User: The target is an XisI protein from Bacteroidota, possibly a single domain of it: METVTEKTSRHQRIIVDYLKERSAIKHANLPDCENMLVADTENHHYQLLTTGWAPDRFIHSITFHLDIAPDGKIWIRANWTDTDIAQKLVERGVAKSDIVLGFYPDYMREESEYAVC

The starting antibody Fv is: VH: EVQLQQSGAELVRPGASVKLSCTTSGFGTLNLIIHWVKQRPEQGLEWIGRLPMLYNIVKYDPKFQGKATITVDTSSNTAYLHLSSLTSEDTAVYYCDGVNHSGTVSYWGPGTSVTVSS VL: DIVMTQSPSSLTVTTGEKVTMTCKSSQSLYSSKTGRNLLTWYQQKPGQSPKLLIYWASNRYSGVPDRFTGSGSGTDFTLSISGVQAEDLAVYYCQNLYSSINTFGAGTKLELK

Folding the sequences together gives this model.
């Protein structure tokens, strides 16, 4: 039986690995932008940022924000991309019961196949 | 820069069905929840239901259960409203409205007119 | 589920006057999780789609003039327009975004003398 500490460590590896892979993707129309992983591994806050100059403006955007709760569940706080990150986590071995669509109210989470809390 | 485009006007017979489309364009539109709203001639707005573009969490007003079916095709960034067994009471303009999860933005399509005539 | 009651159904005013209209919900729209009242106001001008005016009961959407003020909490909400202009001719709707069924009020029609 997996402990909460083991689950948290496994979820951290999955999140960090995914966000690192995602950060390596270059946008052809944004050659002067970087993608950055910002990870607070002590308090379990994980963000992917895009920052830099586009041709006519400066960009600074958080594209993903994920937390790991004390019970080891992954809370998706923000997703500003066209990617279903919850499904990507499932493909990497996260149980649906360990994923919370944190950006939705409780009544929508109850209608989903993911955890409510 | 986010825009919702809706399909063209429909003239249909009673008893027929119609499928209306709402195509999103712009950054981050798969994060929207698409609401469908009915407005009869010179009447107010009626909420039909909603479905997120990315997650299959559909909800309808009970008065539209069996009348309306909301679907999404993420590969084409298009939401659909299917209306069945049309009657004169279904003559209305149907809007799609893209709302983010916190309710702080709302992008309305131009509406699709449906006329049901015998 | 939540019934949204708007009053009055119509208003006739002169440009420059202050206008106040109300929206009452049958249940509180206050979310303890966000600290927000999940009440939205829309403006629909003749022949146009509705447009977002106020979100979270009191926050003006981008580009909305500061003469529009949303206020209230719980079940009682007010939209005020200070110094009404000709371009404000519209029907104003409230909507709850609190429950799973996001009902609209019947609207308040603003007309100018």
């Amino acid at each position: 039986m997996e402990t909460v500490t083991e689950k948290t460590s496994r979820h951290q590896r999955i999140i960090v690995d995914y966000l690192k892979e995602r950060s390596a993707i270059k946008h052809a129309n944004l050659p002067d932008c970087e993608n950055m992983l910002v990870a607070d591994t002590e308090n379990h806050h994980y963000q992917l940022l895009t920052t830099g100059w586009a041709p006519d403006r400066f960009i600074h955007s958080i594209t993903f924000h994920l937390d790991i709760a004390p019970d080891g569940k992954i809370w998706i706080r923000a997703n500003w991309t066209d990617t279903d990150i919850a499904q990507k986590l499932v493909e990497r071995g996260v149980a649906k019961s360990d994923i919370v669509l944190g950006f939705y109210p409780d009544y929508m989470r109850e209608e989903s196949e993911y955890a409510v809390c | 820069e986010v825009q919702l485009q809706q399909s063209g006007a429909e003239l249909v017979r009673p008893g027929a069905s119609v499928k209306l489309s709402c195509t999103t364009s712009g950054f981050g539109t798969l994060n929207l929840i698409i609401h469908w709203v009915k407005q009869r001639p010179e009447q107010g707005l009626e909420w039909i239901g909603r479905l997120p573009m990315l997650y299959n969490i559909v909800k309808y007003d009970p008065k539209f259960q069996g009348k309306a079916t909301i679907t999404v095709d993420t590969s084409s960034n298009t939401a659909y409203l299917h209306l069945s067994s049309l009657t004169s009471e279904d003559t209305a303009v149907y809007y799609c409205d893209g709302v983010n999860h916190s309710g702080t933005v709302s992008y309305w399509g131009p509406g699709t007119s449906v006329t049901v005539s015998s | 589920d939540i019934v949204m009651t708007q009053s009055p159904s119509s208003l006739t005013v002169t440009t420059g006057e202050k206008v106040t209209m109300t929206c009452k919900s049958s249940q509180s729209l206050y979310s303890s999780k966000t600290g927000r009242n999940l009440l939205t106001w829309y403006q629909q001008k003749p022949g146009q789609s509705p447009k977002l005016l106020i979100y979270w009961a009191s926050n003006r959407y981008s580009g909305v003039p500061d003469r529009f003020t949303g206020s209230g909490s719980g079940t009682d909400f007010t939209l005020s327009i200070s110094g009404v202009q000709a371009e404000d001719l519209a029907v104003y709707y409230c909507q709850n975004l609190y429950s799973s069924i996001n009902t609209f009020g019947a609207g308040t029609k603003l007309e100018l003398k």

Where do they meet?

Expert: All structures and binding effects here come from computation, with no measurement behind them. H: and L: mark the antibody's heavy and light chains, each numbered sequentially, and residues without a prefix belong to the target.

The site includes a stretch from N79 to D84, mostly loop, a hydrophobic patch of L101, F103 and Y104, and helical residues D106, Y107, M108 and E111. H:L30, H:N31 and H:L54 meet the first stretch. H:I33, H:P52, H:Y55, H:I57 and H:H101 gather around Y104. H:R50 forms a salt bridge with E111, L:K33 forms one with D106, and light-chain CDR3 lies against Y107.

User: What does H:F27->I do?

Expert: Predicted binding is essentially unchanged. In heavy-chain CDR1, the phenylalanine only grazes W80, and isoleucine makes no lasting contact with the target. There seems to be little to lose here, and the starting design stays the best design so far.

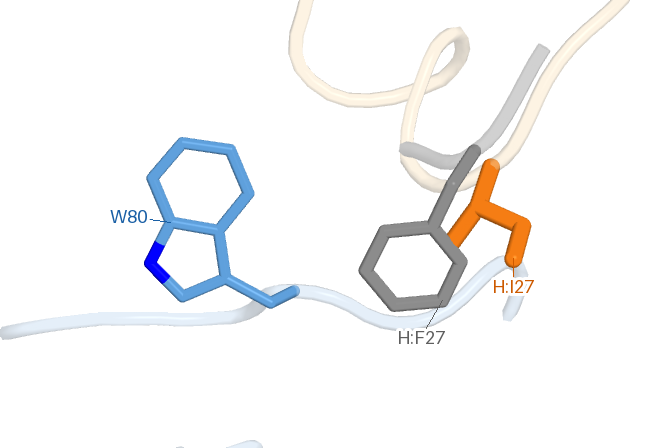
H:F27->I near W80, with the old side chain in gray, the new one in orange and the target's residues in blue. These views use one predicted model apiece and draw its polar contacts as dashes; the description keeps to bonds found in a majority of the models.

User: How about H:I57->W/L:S100->T?

Expert: Predicted binding is much weaker, so neither change is kept. H:I57, in CDR2, nestles among Y104, M108, E111 and S112, while L:S100, in CDR3, rests against Y107. The new design cannot be placed reliably on the target. A bulky indole may crowd the isoleucine's niche, but threonine's extra methyl group could also contribute.

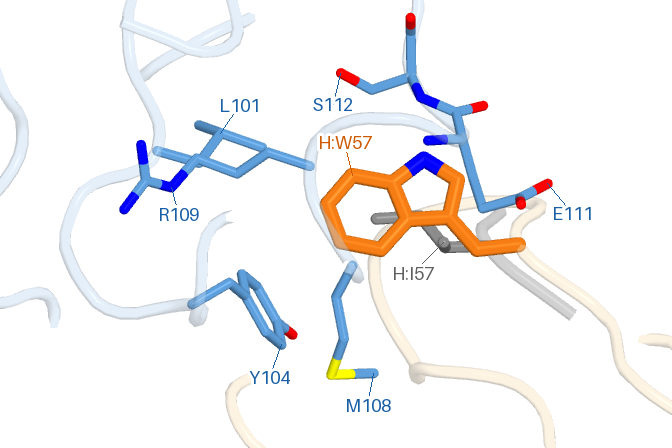
H:I57->W with L101, Y104, M108, R109, E111 and S112.

User: And H:N31->Q/H:H101->R?

Expert: The pair makes no appreciable difference to predicted binding and is left behind. H:N31 hydrogen bonds to the backbone of N79 and T81. The longer glutamine keeps the T81 bond and leans against W80. In CDR3, arginine preserves the histidine's contacts with F103 and Y104 but loses its hydrogen bond to the F103 backbone. H:Y55 gains a hydrogen bond to N79, so losses and gains may cancel.

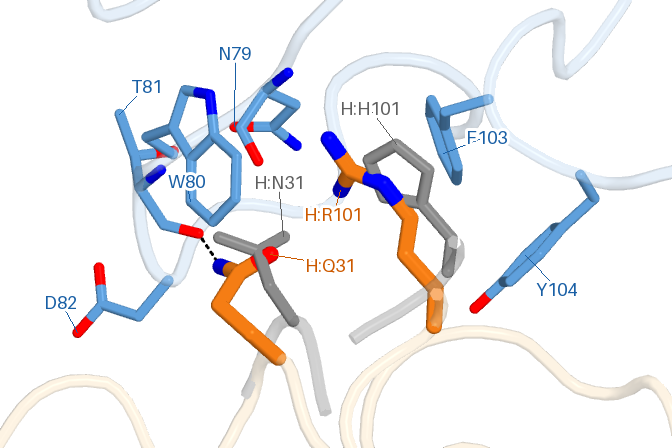
H:N31->Q/H:H101->R with N79, W80, T81, D82, F103 and Y104.

User: What happens with H:L54->Y/H:I57->G?

Expert: These CDR2 changes are predicted to impair binding severely and are dropped. Originally H:L54 sits against D84 and H:I57 fills the space beside Y104 and M108; afterward, no dependable bound structure emerges. Glycine removes a hydrophobic side chain and loosens the backbone, while tyrosine adds bulk. Either could disturb the loop.

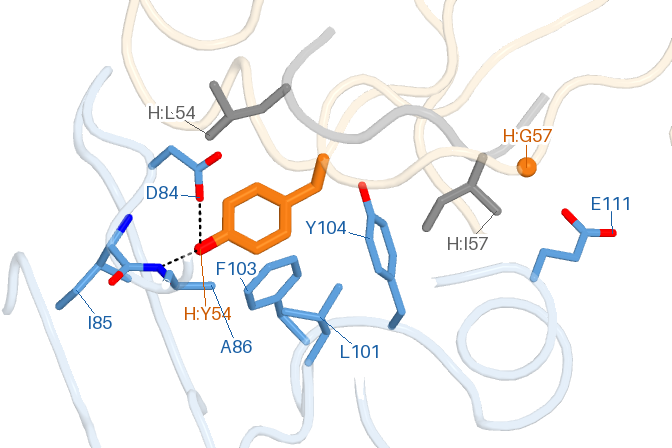
H:L54->Y/H:I57->G with D84, A86, L101, F103, Y104 and E111.

User: What about two aspartates, L:S31->D/L:S99->D?

Expert: Predicted binding is stronger, and this becomes the best design so far. Position L:31, in CDR1, has no persistent target contact with either side chain. L:D99 keeps the serine's backbone hydrogen bond to Y107. Nearby, L:K33 no longer lies close to the similarly charged R109. Added negative charge may ease that repulsion, though neither aspartate can be credited individually.

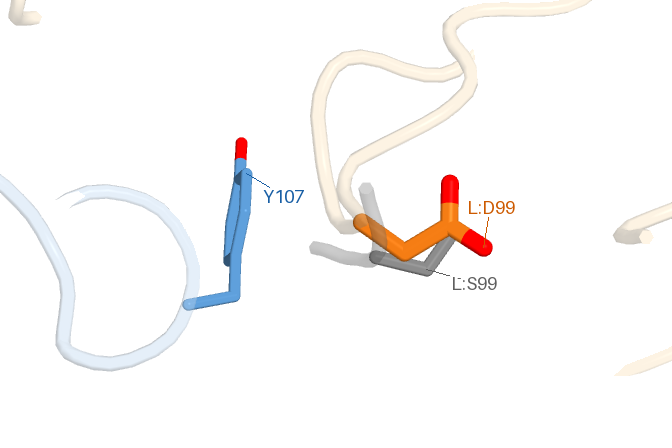
L:S99->D beside Y107.

User: From there, what does H:F27->L/H:L54->A/H:K59->E give?

Expert: It gives far weaker predicted binding, and the design is discarded. Beforehand, H:L54 contacts T83, while H:F27 and H:K59 just brush W80 and E111, respectively. The new complex is too uncertain for its contacts to be read. Alanine offers less surface to the target loop, and glutamate would put a negative charge near E111. Both are plausible costs, but the three changes cannot be separated.

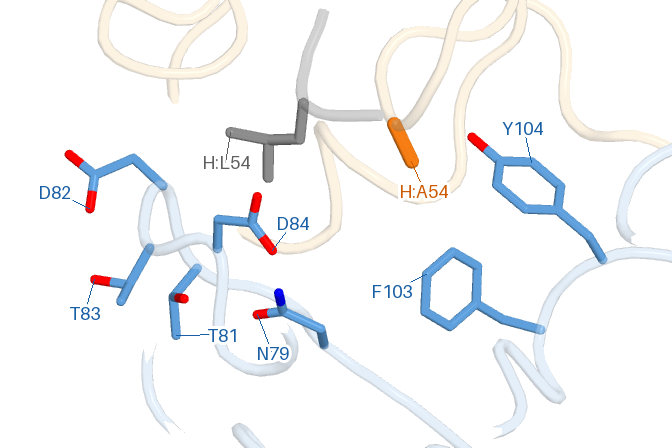
H:L54->A with N79, T81, D82, T83, D84, F103 and Y104.

User: How does H:I57->R/L:D99->P/L:S100->Y fare?

Expert: Predicted binding falls sharply, so none of these is retained. H:I57 sits in its niche by Y104, and both light-chain residues engage Y107. With the changes, the antibody has no credible placement. Arginine brings a charge into partly hydrophobic surroundings, proline constrains the backbone and removes its NH, and tyrosine needs much more room than serine. Any of these might be responsible.

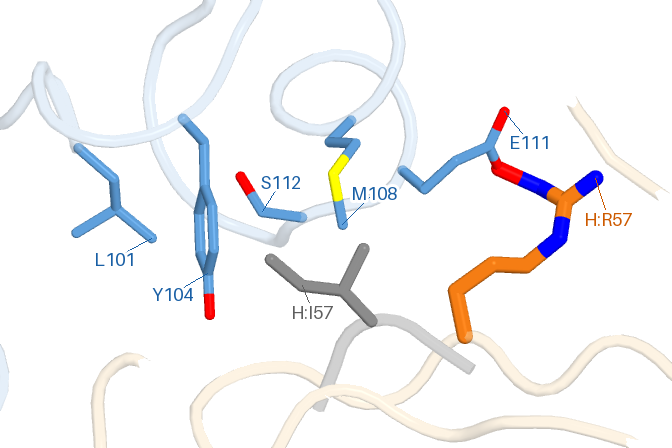
H:I57->R with L101, Y104, M108, E111 and S112.

User: What about L:Y98->G alone?

Expert: It is predicted to impair binding greatly and is set aside. This CDR3 tyrosine makes only glancing contact with Y107, yet the glycine design yields no trustworthy complex. That small contact does not explain the loss. In this sequence background, replacing a large ring with flexible glycine may alter the loop's shape.

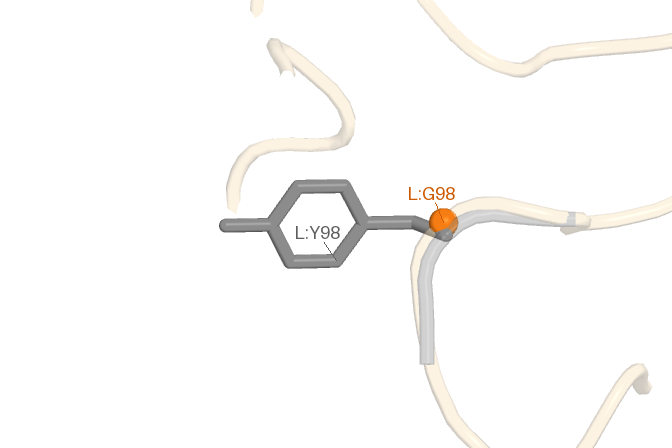
L:Y98->G laid onto the earlier design's pose, with no target residue near enough to draw.

User: And L:N102->H?

Expert: This change is predicted to improve binding, and it joins the two aspartates in the best design so far. At the end of light-chain CDR3, asparagine scarcely reaches Y107, whereas histidine settles against it. A flat, polar ring plausibly suits the tyrosine's aromatic surface. H:F27 also comes into closer contact with W80.

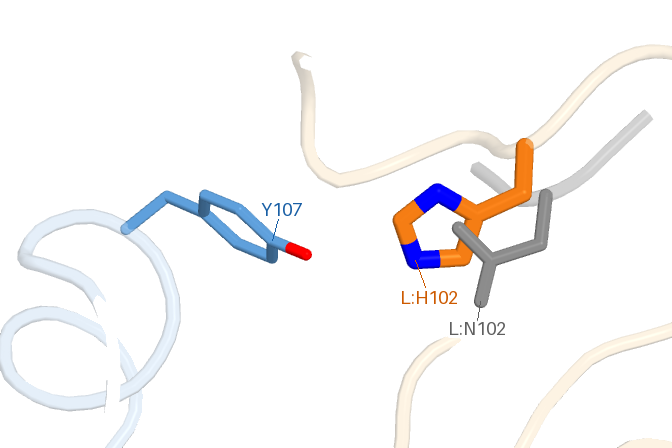
L:N102->H beside Y107.

User: What comes of H:L54->N/H:Y55->A/L:L97->S?

Expert: Predicted binding is weaker, so the changes are not adopted. Where leucine only skims the target loop in the current best, H:N54 hydrogen bonds to Y104 and the backbone of N79 and T81. However, H:Y55 had a hydrogen bond to N79 and lay across D84, L101, F103 and Y104, a surface alanine hardly reaches. Position L:97 stays marginal to Y107, and the L:H102 contact with Y107 and H:F27 contact with W80 are lost. The new hydrogen bonds may not repay the missing aromatic cover.

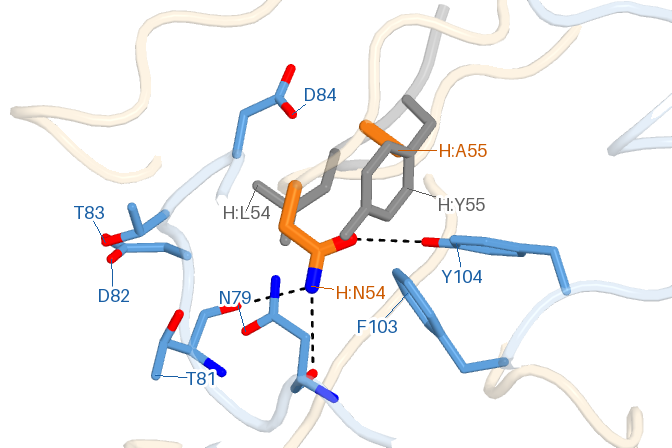
H:L54->N/H:Y55->A with N79, T81, D82, T83, D84, F103 and Y104.

User: How about H:I57->M/H:H101->Q/L:D99->T?

Expert: Together they are predicted to impair binding, and the best design so far stands. Methionine keeps the isoleucine's contacts and also reaches L101 and M108. Glutamine still meets F103 and Y104, and threonine, like the aspartate it replaces here, hardly engages Y107. L:L97 gains a backbone hydrogen bond to Y107, but H:Y55 loses its bond to N79 and H:F27 draws away from W80. These mixed shifts identify no clear cause.

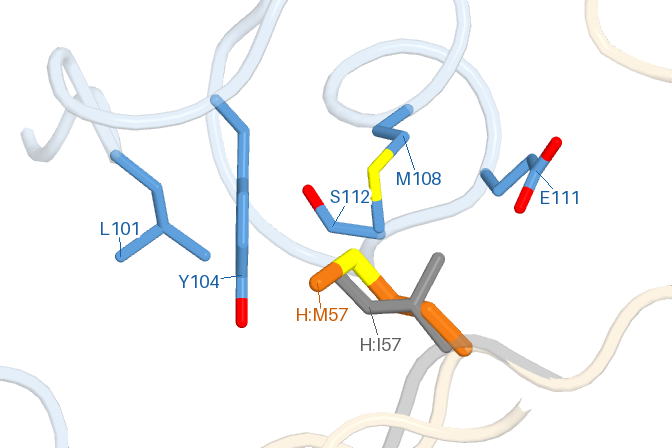
H:I57->M with L101, Y104, M108, E111 and S112.

User: What does H:Y55->W do?

Expert: Predicted binding becomes much weaker, so tyrosine stays. Tryptophan covers the same D84, L101, F103 and Y104 surface and extends to A86, but the hydrogen bond to N79 disappears. Elsewhere, H:K59 gains contact with E111 and H:F27 loses contact with W80. The site appears to suit tyrosine's size and hydroxyl group better than a larger ring.

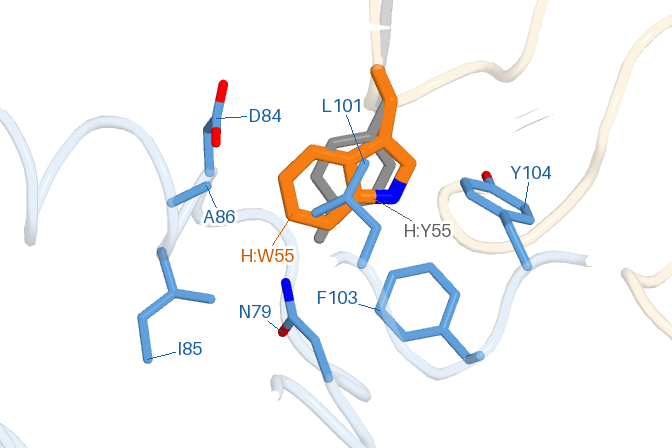
H:Y55->W with N79, D84, A86, L101, F103 and Y104.

User: And L:H102->L?

Expert: Leucine is predicted to impair binding, and histidine is retained. The close contact with Y107 dwindles to a light touch, and H:F27 slips from W80. A new H:K59 salt bridge to E111 and an H:L54 contact with D82 apparently do not compensate. Since asparagine also fares worse than histidine, ring shape may matter more here than polarity or hydrophobicity alone.

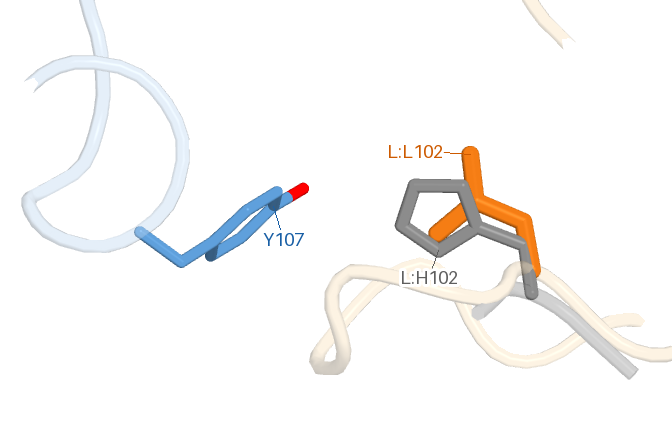
L:H102->L beside Y107.

User: What happens with H:P52->A/L:L97->T/L:Y98->G?

Expert: Predicted binding is far stronger, and all three changes enter the best design so far. In heavy-chain CDR2, alanine keeps the proline's contact with Y104 but gives up M108. Both light-chain positions remain at the fringe of Y107. H:R50 now lies against Y107, H:L54 meets D82, and H:N31 hydrogen bonds to the T81 backbone. Meanwhile, H:F27 and H:N31 leave W80, and L:H102 loosens from Y107.

The loops may be settling into a better fit, though no single change can take the credit. L:Y98->G alone was very damaging in the earlier prediction, so its effect seems to depend on the accompanying changes, possibly including L:H102.

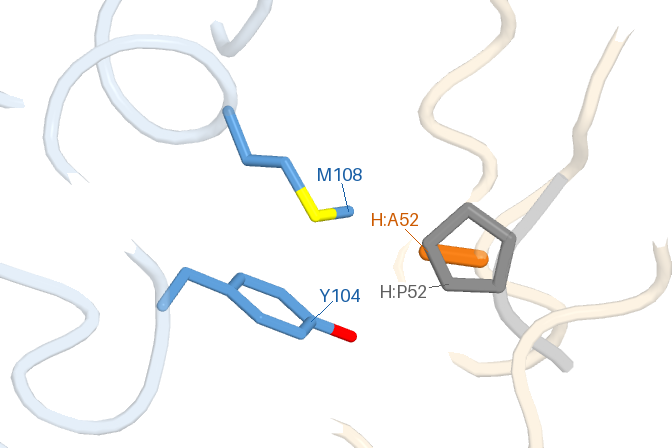
H:P52->A with Y104 and M108.

User: What about L:L39->V?

Expert: Predicted binding stays about level, and leucine is kept. Neither side chain at this CDR1 position holds a contact with the target. L:H102 gains a hydrogen bond to Y107, without an evident benefit.

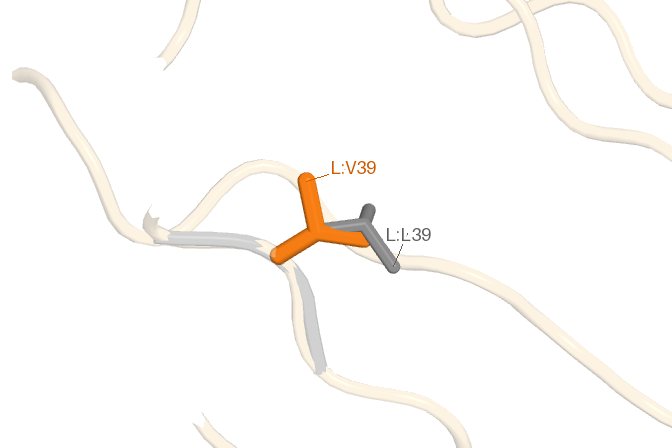
L:L39->V, with no target residue near enough to draw.

User: And H:L54->I?

Expert: The swap weakens predicted binding and is not carried forward. Leucine lies along D82, T83 and D84, while isoleucine keeps D82 and D84 but loses T83. The two are the same size, so branching closer to the backbone probably fits this loop less well.

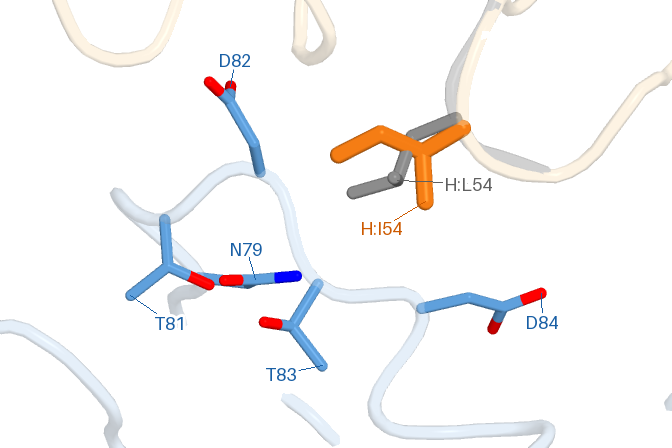
H:L54->I with N79, T81, D82, T83 and D84.

User: Which design comes out best overall?

Expert: The one combining H:P52->A/L:S31->D/L:L97->T/L:Y98->G/L:S99->D/L:N102->H. Its modelled interface is confident, and its predicted binding is far stronger than the starting design's.

Its sequence is: VH: EVQLQQSGAELVRPGASVKLSCTTSGFGTLNLIIHWVKQRPEQGLEWIGRLAMLYNIVKYDPKFQGKATITVDTSSNTAYLHLSSLTSEDTAVYYCDGVNHSGTVSYWGPGTSVTVSS VL: DIVMTQSPSSLTVTTGEKVTMTCKSSQSLYDSKTGRNLLTWYQQKPGQSPKLLIYWASNRYSGVPDRFTGSGSGTDFTLSISGVQAEDLAVYYCQNTGDSIHTFGAGTKLELK

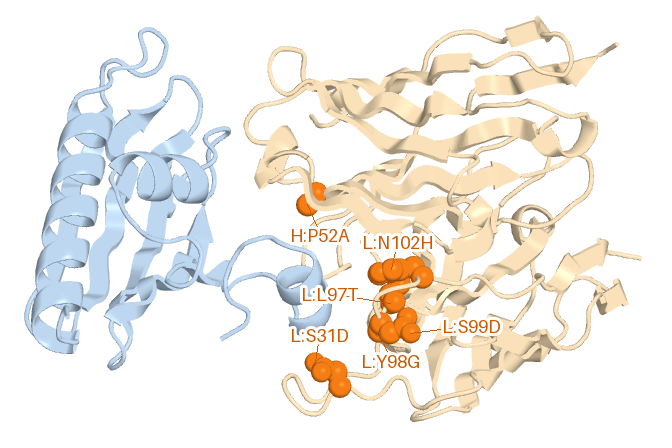
The whole final complex, with the target in pale blue, the binder in pale orange and side chains that differ from the start as orange spheres.

User: So what does this target want from a binder?

Expert: The predictions favor close, modestly sized cover around Y104, supplied by H:I33, H:A52, H:I57 and H:H101, together with tyrosine at H:55 to span L101, F103 and Y104 and hydrogen bond to N79. Along N79 to D84, they favor leucine at H:54 and an amide at H:31 that can bond to the target's backbone. The acidic E111 and D106 pair with positive side chains at H:R50 and L:K33.

Around Y107, the favored arrangement has H:R50, a small L:S100 and histidine at L:102, although the histidine's close contact does not persist in the final design. The aspartates at L:31 and L:99 are supported as a pair, and H:A52, L:T97 and L:G98 only as a group.

The predictions argue against tryptophan at H:55, isoleucine at H:54, leucine at L:102 and glycine introduced alone at L:98. Every design replacing H:I57 also has weaker predicted binding, though always alongside other changes. Overall, they favor side chains that fit the existing surface, since extra bulk or added hydrogen bonds do not reliably help.